# A nanobody against a PilZ domain protein

The target is a PilZ domain protein from Planctomycetes bacterium Pan216.

Target sequence: MPDHCDHSEHQRGPTRLLFKPKGGEKRRQAERITTRRSVLLRIGDDTHHVSLLDLSPTGSRVLNNAQLPIETRVVIDLLPEITLDATIRWCKTDVDGFQLGVHFDEPLAFETVWKVRAHRD

Starting nanobody, numbered sequentially like the target: EVQLVESGGGLVQPGGSLRLSCAASGRTSSIQEMGWFRQAPGKGRELVASISRDSSRIYYPDSVEGRFTISRDNAKRMVYLQMNSLRAEDTAVYYCAAVYREEGEPEEHYWGQGTQVTVSS

Predicted starting complex, target first:
Amino acid sequence: MPDHCDHSEHQRGPTRLLFKPKGGEKRRQAERITTRRSVLLRIGDDTHHVSLLDLSPTGSRVLNNAQLPIETRVVIDLLPEITLDATIRWCKTDVDGFQLGVHFDEPLAFETVWKVRAHRD
Amino acid sequence: EVQLVESGGGLVQPGGSLRLSCAASGRTSSIQEMGWFRQAPGKGRELVASISRDSSRIYYPDSVEGRFTISRDNAKRMVYLQMNSLRAEDTAVYYCAAVYREEGEPEEHYWGQGTQVTVSS
Repeated sequence: MPDHCDHSEHQRGPTRLLFKPKGGEKRRQAERITTRRSVLLRIGDDTHHVSLLDLSPTGSRVLNNAQLPIETRVVIDLLPEITLDATIRWCKTDVDGFQLGVHFDEPLAFETVWKVRAHRD
Repeated sequence: EVQLVESGGGLVQPGGSLRLSCAASGRTSSIQEMGWFRQAPGKGRELVASISRDSSRIYYPDSVEGRFTISRDNAKRMVYLQMNSLRAEDTAVYYCAAVYREEGEPEEHYWGQGTQVTVSS
């Protein structure tokens, strides 16, 4: 089975968010925080900074500047104290690089997922 | 765009009860997990309950387990936190939070402006 990144269909032009019009009504109702925080992906002795795109108890999507083969074994540092063994399950070409589907060997507790989501540098 | 509006906070005696409500509006069909956080003065935000989109996965930390109950009504776009047997240490600003995710996009996190809960004699 070929393990190269799948070519993804992307919108032309800006597909991410948002902008956040922070005046008036929106500001009084809710605060939006994106998850594009940098986390570390380690492959053996190599360390790569990747952007965290989403997170669930069983895995994450990250954006990397290079593709990785499917089934690559990695270690992901979501926070300095939260380190996980994981496997790359899929890879897609993106306008900003490559999206990687990261599947964790053991699921995270919801508390830990929300700790990562709520973290601010 | 999602707006979250909390209500139901107030002053209550120890041992009392309050029910917090969170109304979600805007593009709510892509809201996934929702939760309640609290922040006491001088402390970070602490997760006190979370609930998955279909209510099949619910989490509470030990500090509130057995006293707080989260529930969700997707048709009304509401999330609730029933707080029973309240203690002085439950005094905090309580925030509703939502994870928003559309296919192919990074997840976004939305927060309400908070509602004060004060437990005092």

Every structure and every effect on binding described here is a computed prediction, not a measurement.

## CDR3 along the target's strands

With H to N at position 109, the binder's predicted hold on the target loosens. In CDR3, H109 pairs its backbone with target I33, rests against T35 and R117, and hydrogen-bonds to the R117 backbone. The variant has no reliable placement on the target, so we cannot see which contacts suffer. The starting sequence remains the working design.

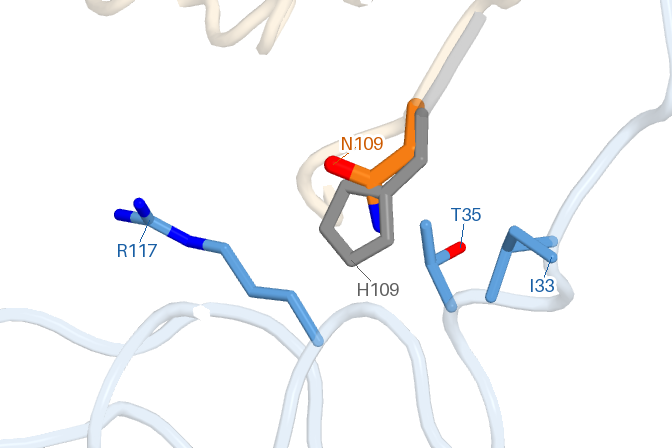
H to N at position 109 with target I33, T35 and R117; in close-ups, the old side chain is gray, the new one orange and the target blue. The close-ups each come from a single predicted structure, whose polar contacts are dashed; the text counts only contacts that most of the models share.

The predicted effect of E to Q at position 105 together with Y to F at position 110 is negative. Binder E105 lies against target R16 and hydrogen-bonds through its backbone to R61, while binder Y110 leans on target R32. The edits remove a charge and a hydroxyl near arginines, but the variant docks too uncertainly to implicate either.

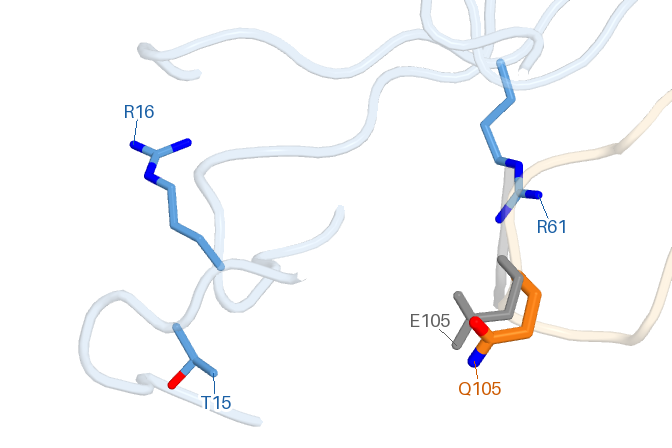
E to Q at position 105, with target T15, R16 and R61.

Predicted binding by the variant with S to G at position 30 and H to V at position 109 resembles that of the working design. Position 30 makes no lasting contact either way. V109 keeps the backbone pairing with target I33 and still touches R117, suggesting that the histidine ring is dispensable. Neither edit is kept.

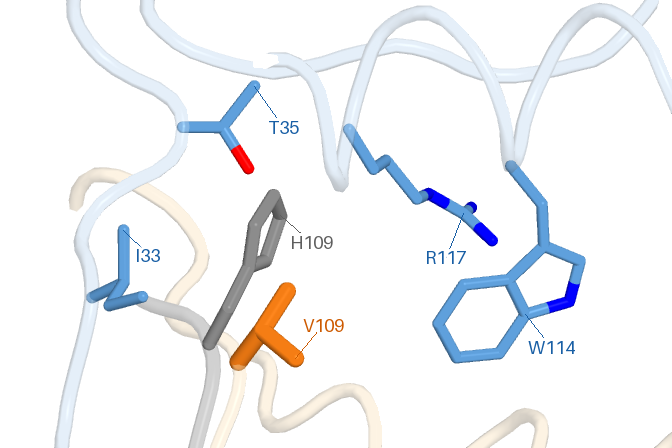
H to V at position 109, with target I33, T35, W114 and R117.

There is reason to expect that E to N at position 107 makes binding much weaker. Binder E107 forms a salt bridge with target R117, hydrogen-bonds to the L55 backbone, and uses its own backbone to engage T35 and L53. Asparagine is shorter and neutral, so it probably cannot span this network. No dependable pose emerges.

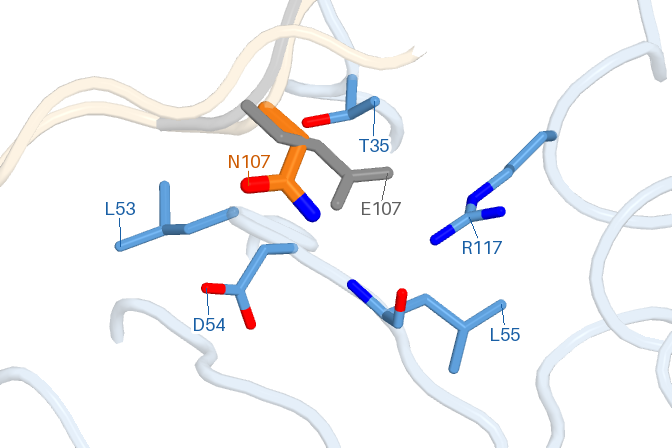
E to N at position 107, laid onto the earlier pose, with target T35, L53, D54, L55 and R117.

## CDR2 and the middle of CDR3

R to Y at position 57, combined with A to W at position 98, is predicted to weaken binding. In CDR2, R57 rests on target F110, while binder A98 has no consistent target contact. Tryptophan might crowd the base of CDR3, but with paired edits and an uncertain pose, the cause remains open.

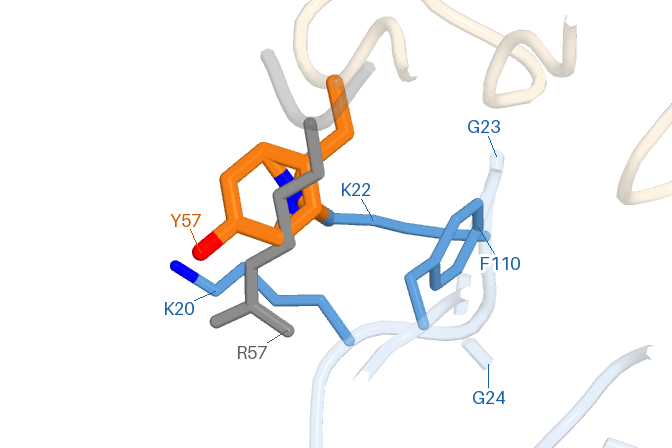
R to Y at position 57, with target K20, K22, G23, G24 and F110.

With G to W at position 104 in place, predicted binding rises. The glycine only grazes target R61 and Q99. Tryptophan lies against target H10, W90 and K92, and its backbone hydrogen-bonds to R61 and Q99. The broad ring likely covers unused surface and steadies the loop. This variant becomes the working design.

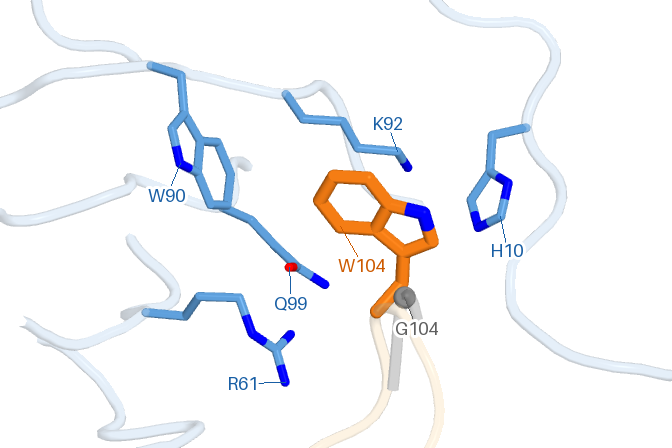
G to W at position 104, with target H10, R61, W90, K92 and Q99.

With W to N at position 104, the modelled grip on the target slackens. Asparagine hydrogen-bonds to target K92 but gives up the ring's packing and the backbone bonds. The salt bridge from binder R101 to target D54 also disappears. A small polar group seems a poor substitute for an aromatic face, and W104 stays.

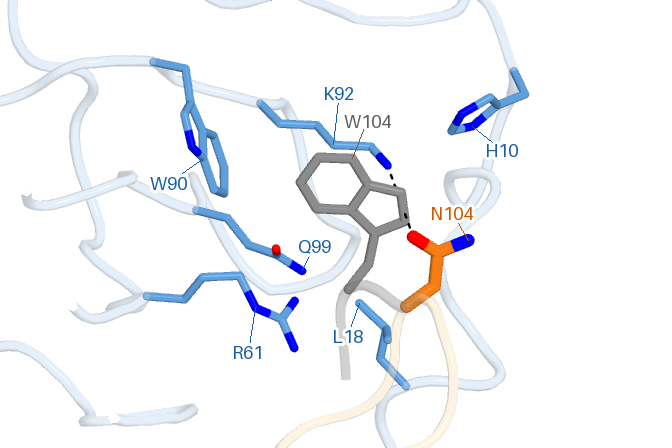
W to N at position 104, with target H10, L18, R61, W90, K92 and Q99.

The computed effect of W to G at position 104 plus H to V at position 109 is negative. Glycine merely brushes target R12, while V109 again keeps its contacts with target I33 and R117. Since valine was tolerated in an earlier pair, losing the tryptophan is the likelier cause.

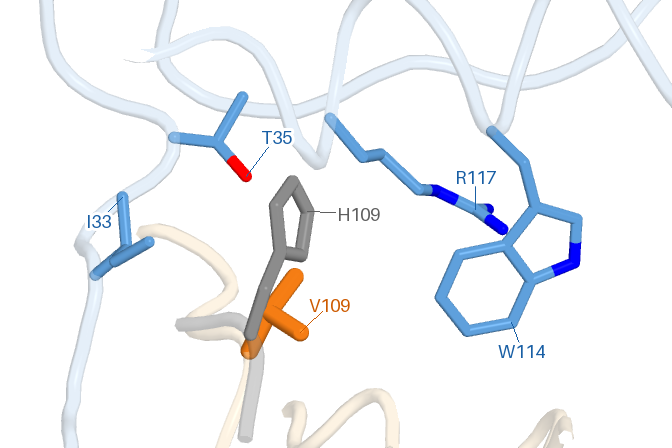
H to V at position 109, with target I33, T35, W114 and R117.

## The target's helix and neighboring strands

Predicted binding by the variant with Y to H at position 59 and H to N at position 109 surpasses that of the working design. Like the tyrosine, H59 contacts target F110 and hydrogen-bonds to E111. N109 retains the backbone pairing and adds hydrogen bonds to target T35 and the I33 backbone, which suits an amide beside a strand.

Both edits are carried forward, and neither can take sole credit. N109 alone fared worse in the starting design, so its value may depend on having H59 or W104 in the binder.

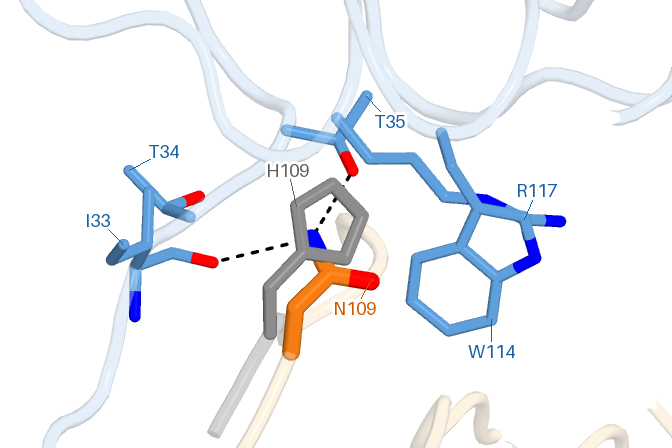
H to N at position 109, with target I33, T34, T35, W114 and R117.

We can expect E to K at position 102 to make binding weaker. Both side chains scarcely reach target R61, so direct contacts explain little, although binder W111 loses its contact with target W114. Adding positive charge near an arginine-rich surface may be unfavorable even at a distance. E102 stays.

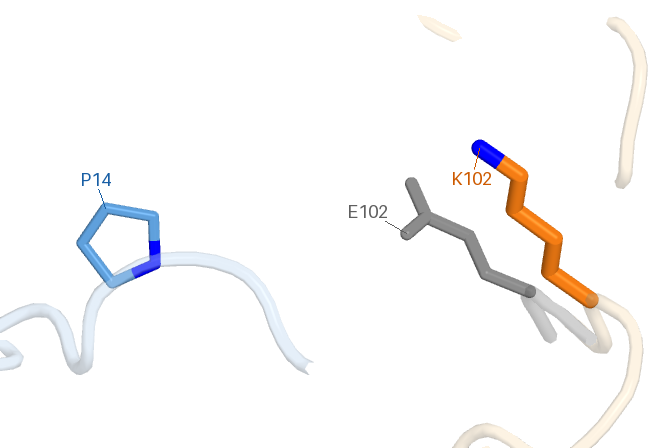
E to K at position 102, with target P14.

S to I at position 50 is predicted to strengthen binding. In the working design, this CDR2 serine hardly meets target W114, whereas isoleucine presses against both F110 and W114. A branched hydrocarbon suits these aromatic helix residues and probably fills space that serine leaves open. I50 joins the working design.

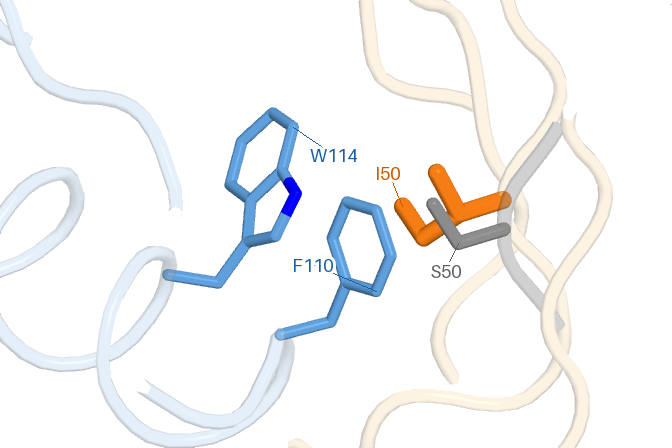
S to I at position 50, with target F110 and W114.

With W to G at position 104, predicted binding falls sharply. The packing against target R61, W90 and K92 vanishes, as do the backbone bonds to R61 and Q99. Made alone, this reversal shows how much the model still depends on the tryptophan, which is retained.

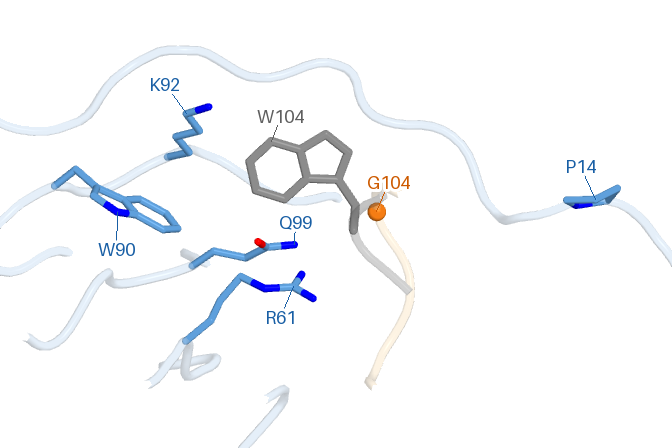
W to G at position 104, with target P14, R61, W90, K92 and Q99.

With R to V at position 57, the binder's predicted hold tightens. The arginine has by now only a glancing contact with target F110. Valine settles against that ring, and binder E33 gains contact with it too. A compact nonpolar group plausibly fits here better than a long charged one. V57 enters the working design.

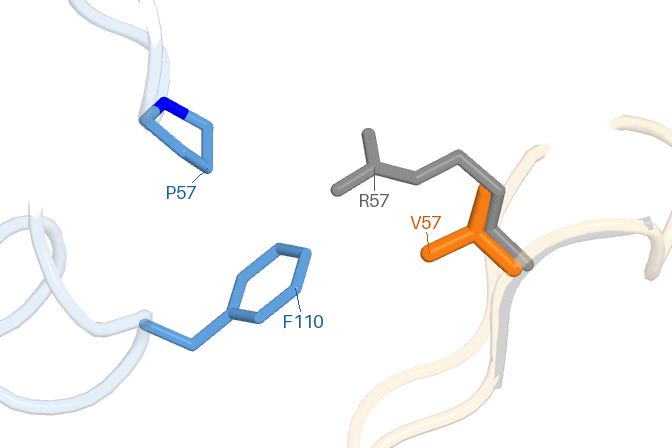
R to V at position 57, with target P57 and F110.

## The CDR3 base and CDR1

The modelled effect of A to F at position 98 with Y to L at position 110 is strongly negative. Binder A98 only skims target W114, while binder Y110 covers target A30 and R32. No credible pose results. Crowding at 98 or the loss of a ring against arginine could each contribute, and the pair cannot separate them.

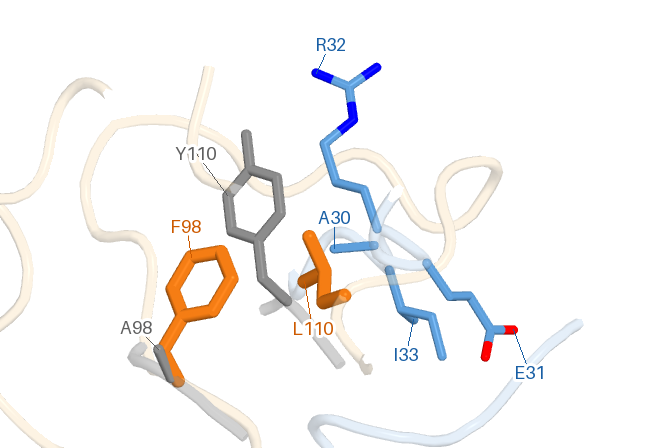
Y to L at position 110 and A to F at position 98, laid onto the earlier pose, with target A30, E31, R32 and I33.

Predicted binding by the variant with E to I at position 33 trails far behind that of the working design. In CDR1, E33 touches target F110 and W114, hydrogen-bonds to W114 and forms a salt bridge with R117. Isoleucine can make neither polar interaction, which probably explains why the variant finds no convincing placement. Aromatic neighbors do not always call for a hydrophobic residue.

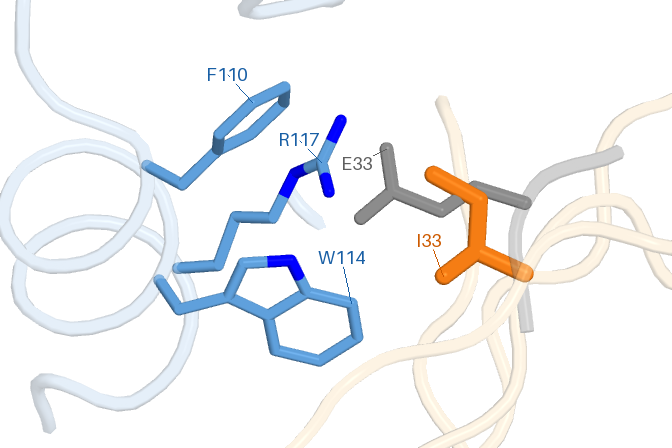
E to I at position 33, with target F110, W114 and R117.

## Around target D54 and F110

R to M at position 101 together with E to H at position 105 is expected to make binding much weaker. Binder R101 forms a salt bridge with target D54, despite sitting near R61 and R117. Methionine barely reaches D54, while H105 keeps the backbone bond to R61. The binder shifts, and its E107 loses contacts with target T34 and T35. The lost salt bridge is a plausible cause, though removing the charge at 105 may also matter.

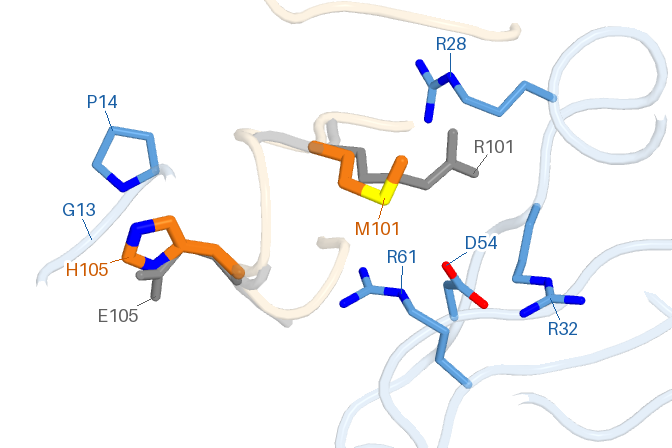
R to M at position 101 and E to H at position 105, with the old binder laid onto the new pose and target residues including D54 and R61.

V to L at position 57 is predicted to leave binding essentially unchanged. Leucine meets target F110 much as valine does, so the extra carbon seems to add little. The working design keeps V57.

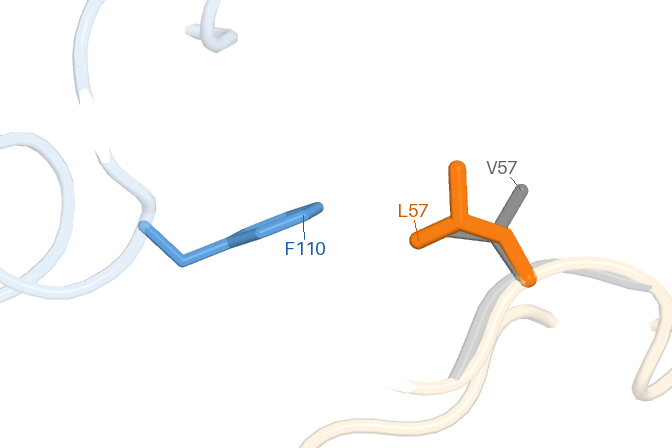
V to L at position 57, with the old binder laid onto the new pose and target F110.

## What the target wants from a binder

The best design carries I50, V57, H59, W104 and N109. It has a confidently modelled interface and is predicted to bind far better than the starting nanobody.

Final sequence: EVQLVESGGGLVQPGGSLRLSCAASGRTSSIQEMGWFRQAPGKGRELVAIISRDSSVIHYPDSVEGRFTISRDNAKRMVYLQMNSLRAEDTAVYYCAAVYREEWEPEENYWGQGTQVTVSS

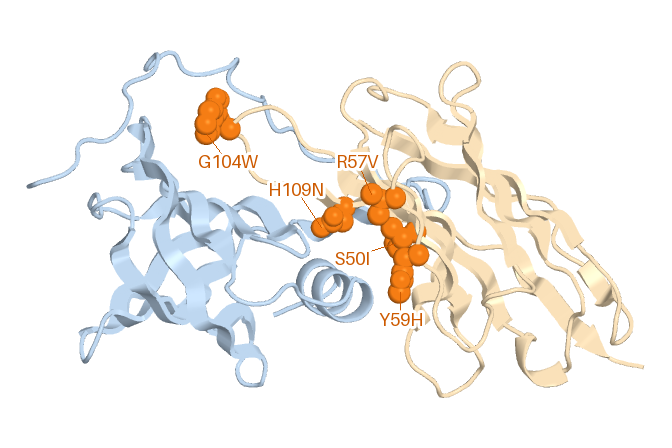
The final complex, with the target pale blue, the binder pale orange and side chains that differ from the start as orange spheres.

The predictions favor nonpolar cover for target F110 and W114, with isoleucine at binder position 50 and valine or leucine at 57. They also favor a large aromatic at binder position 104, where tryptophan lies against target R61, W90 and K92.

Polar contacts complete the interface. Binder positions 33 and 107 are best left as glutamates pairing with target R117, and R101 is worth keeping opposite target D54. CDR3 should preserve its backbone bonds along the target's strands. Hydrogen-bonding H59 and N109, facing target E111 and T35 respectively, are favored as a pair.

The predictions argue against neutralizing binder E33 or E107, shrinking W104, or placing lysine at 102. Bulky residues at 98 and replacements for E105 or Y110 also warrant caution, although these fared poorly only alongside other edits.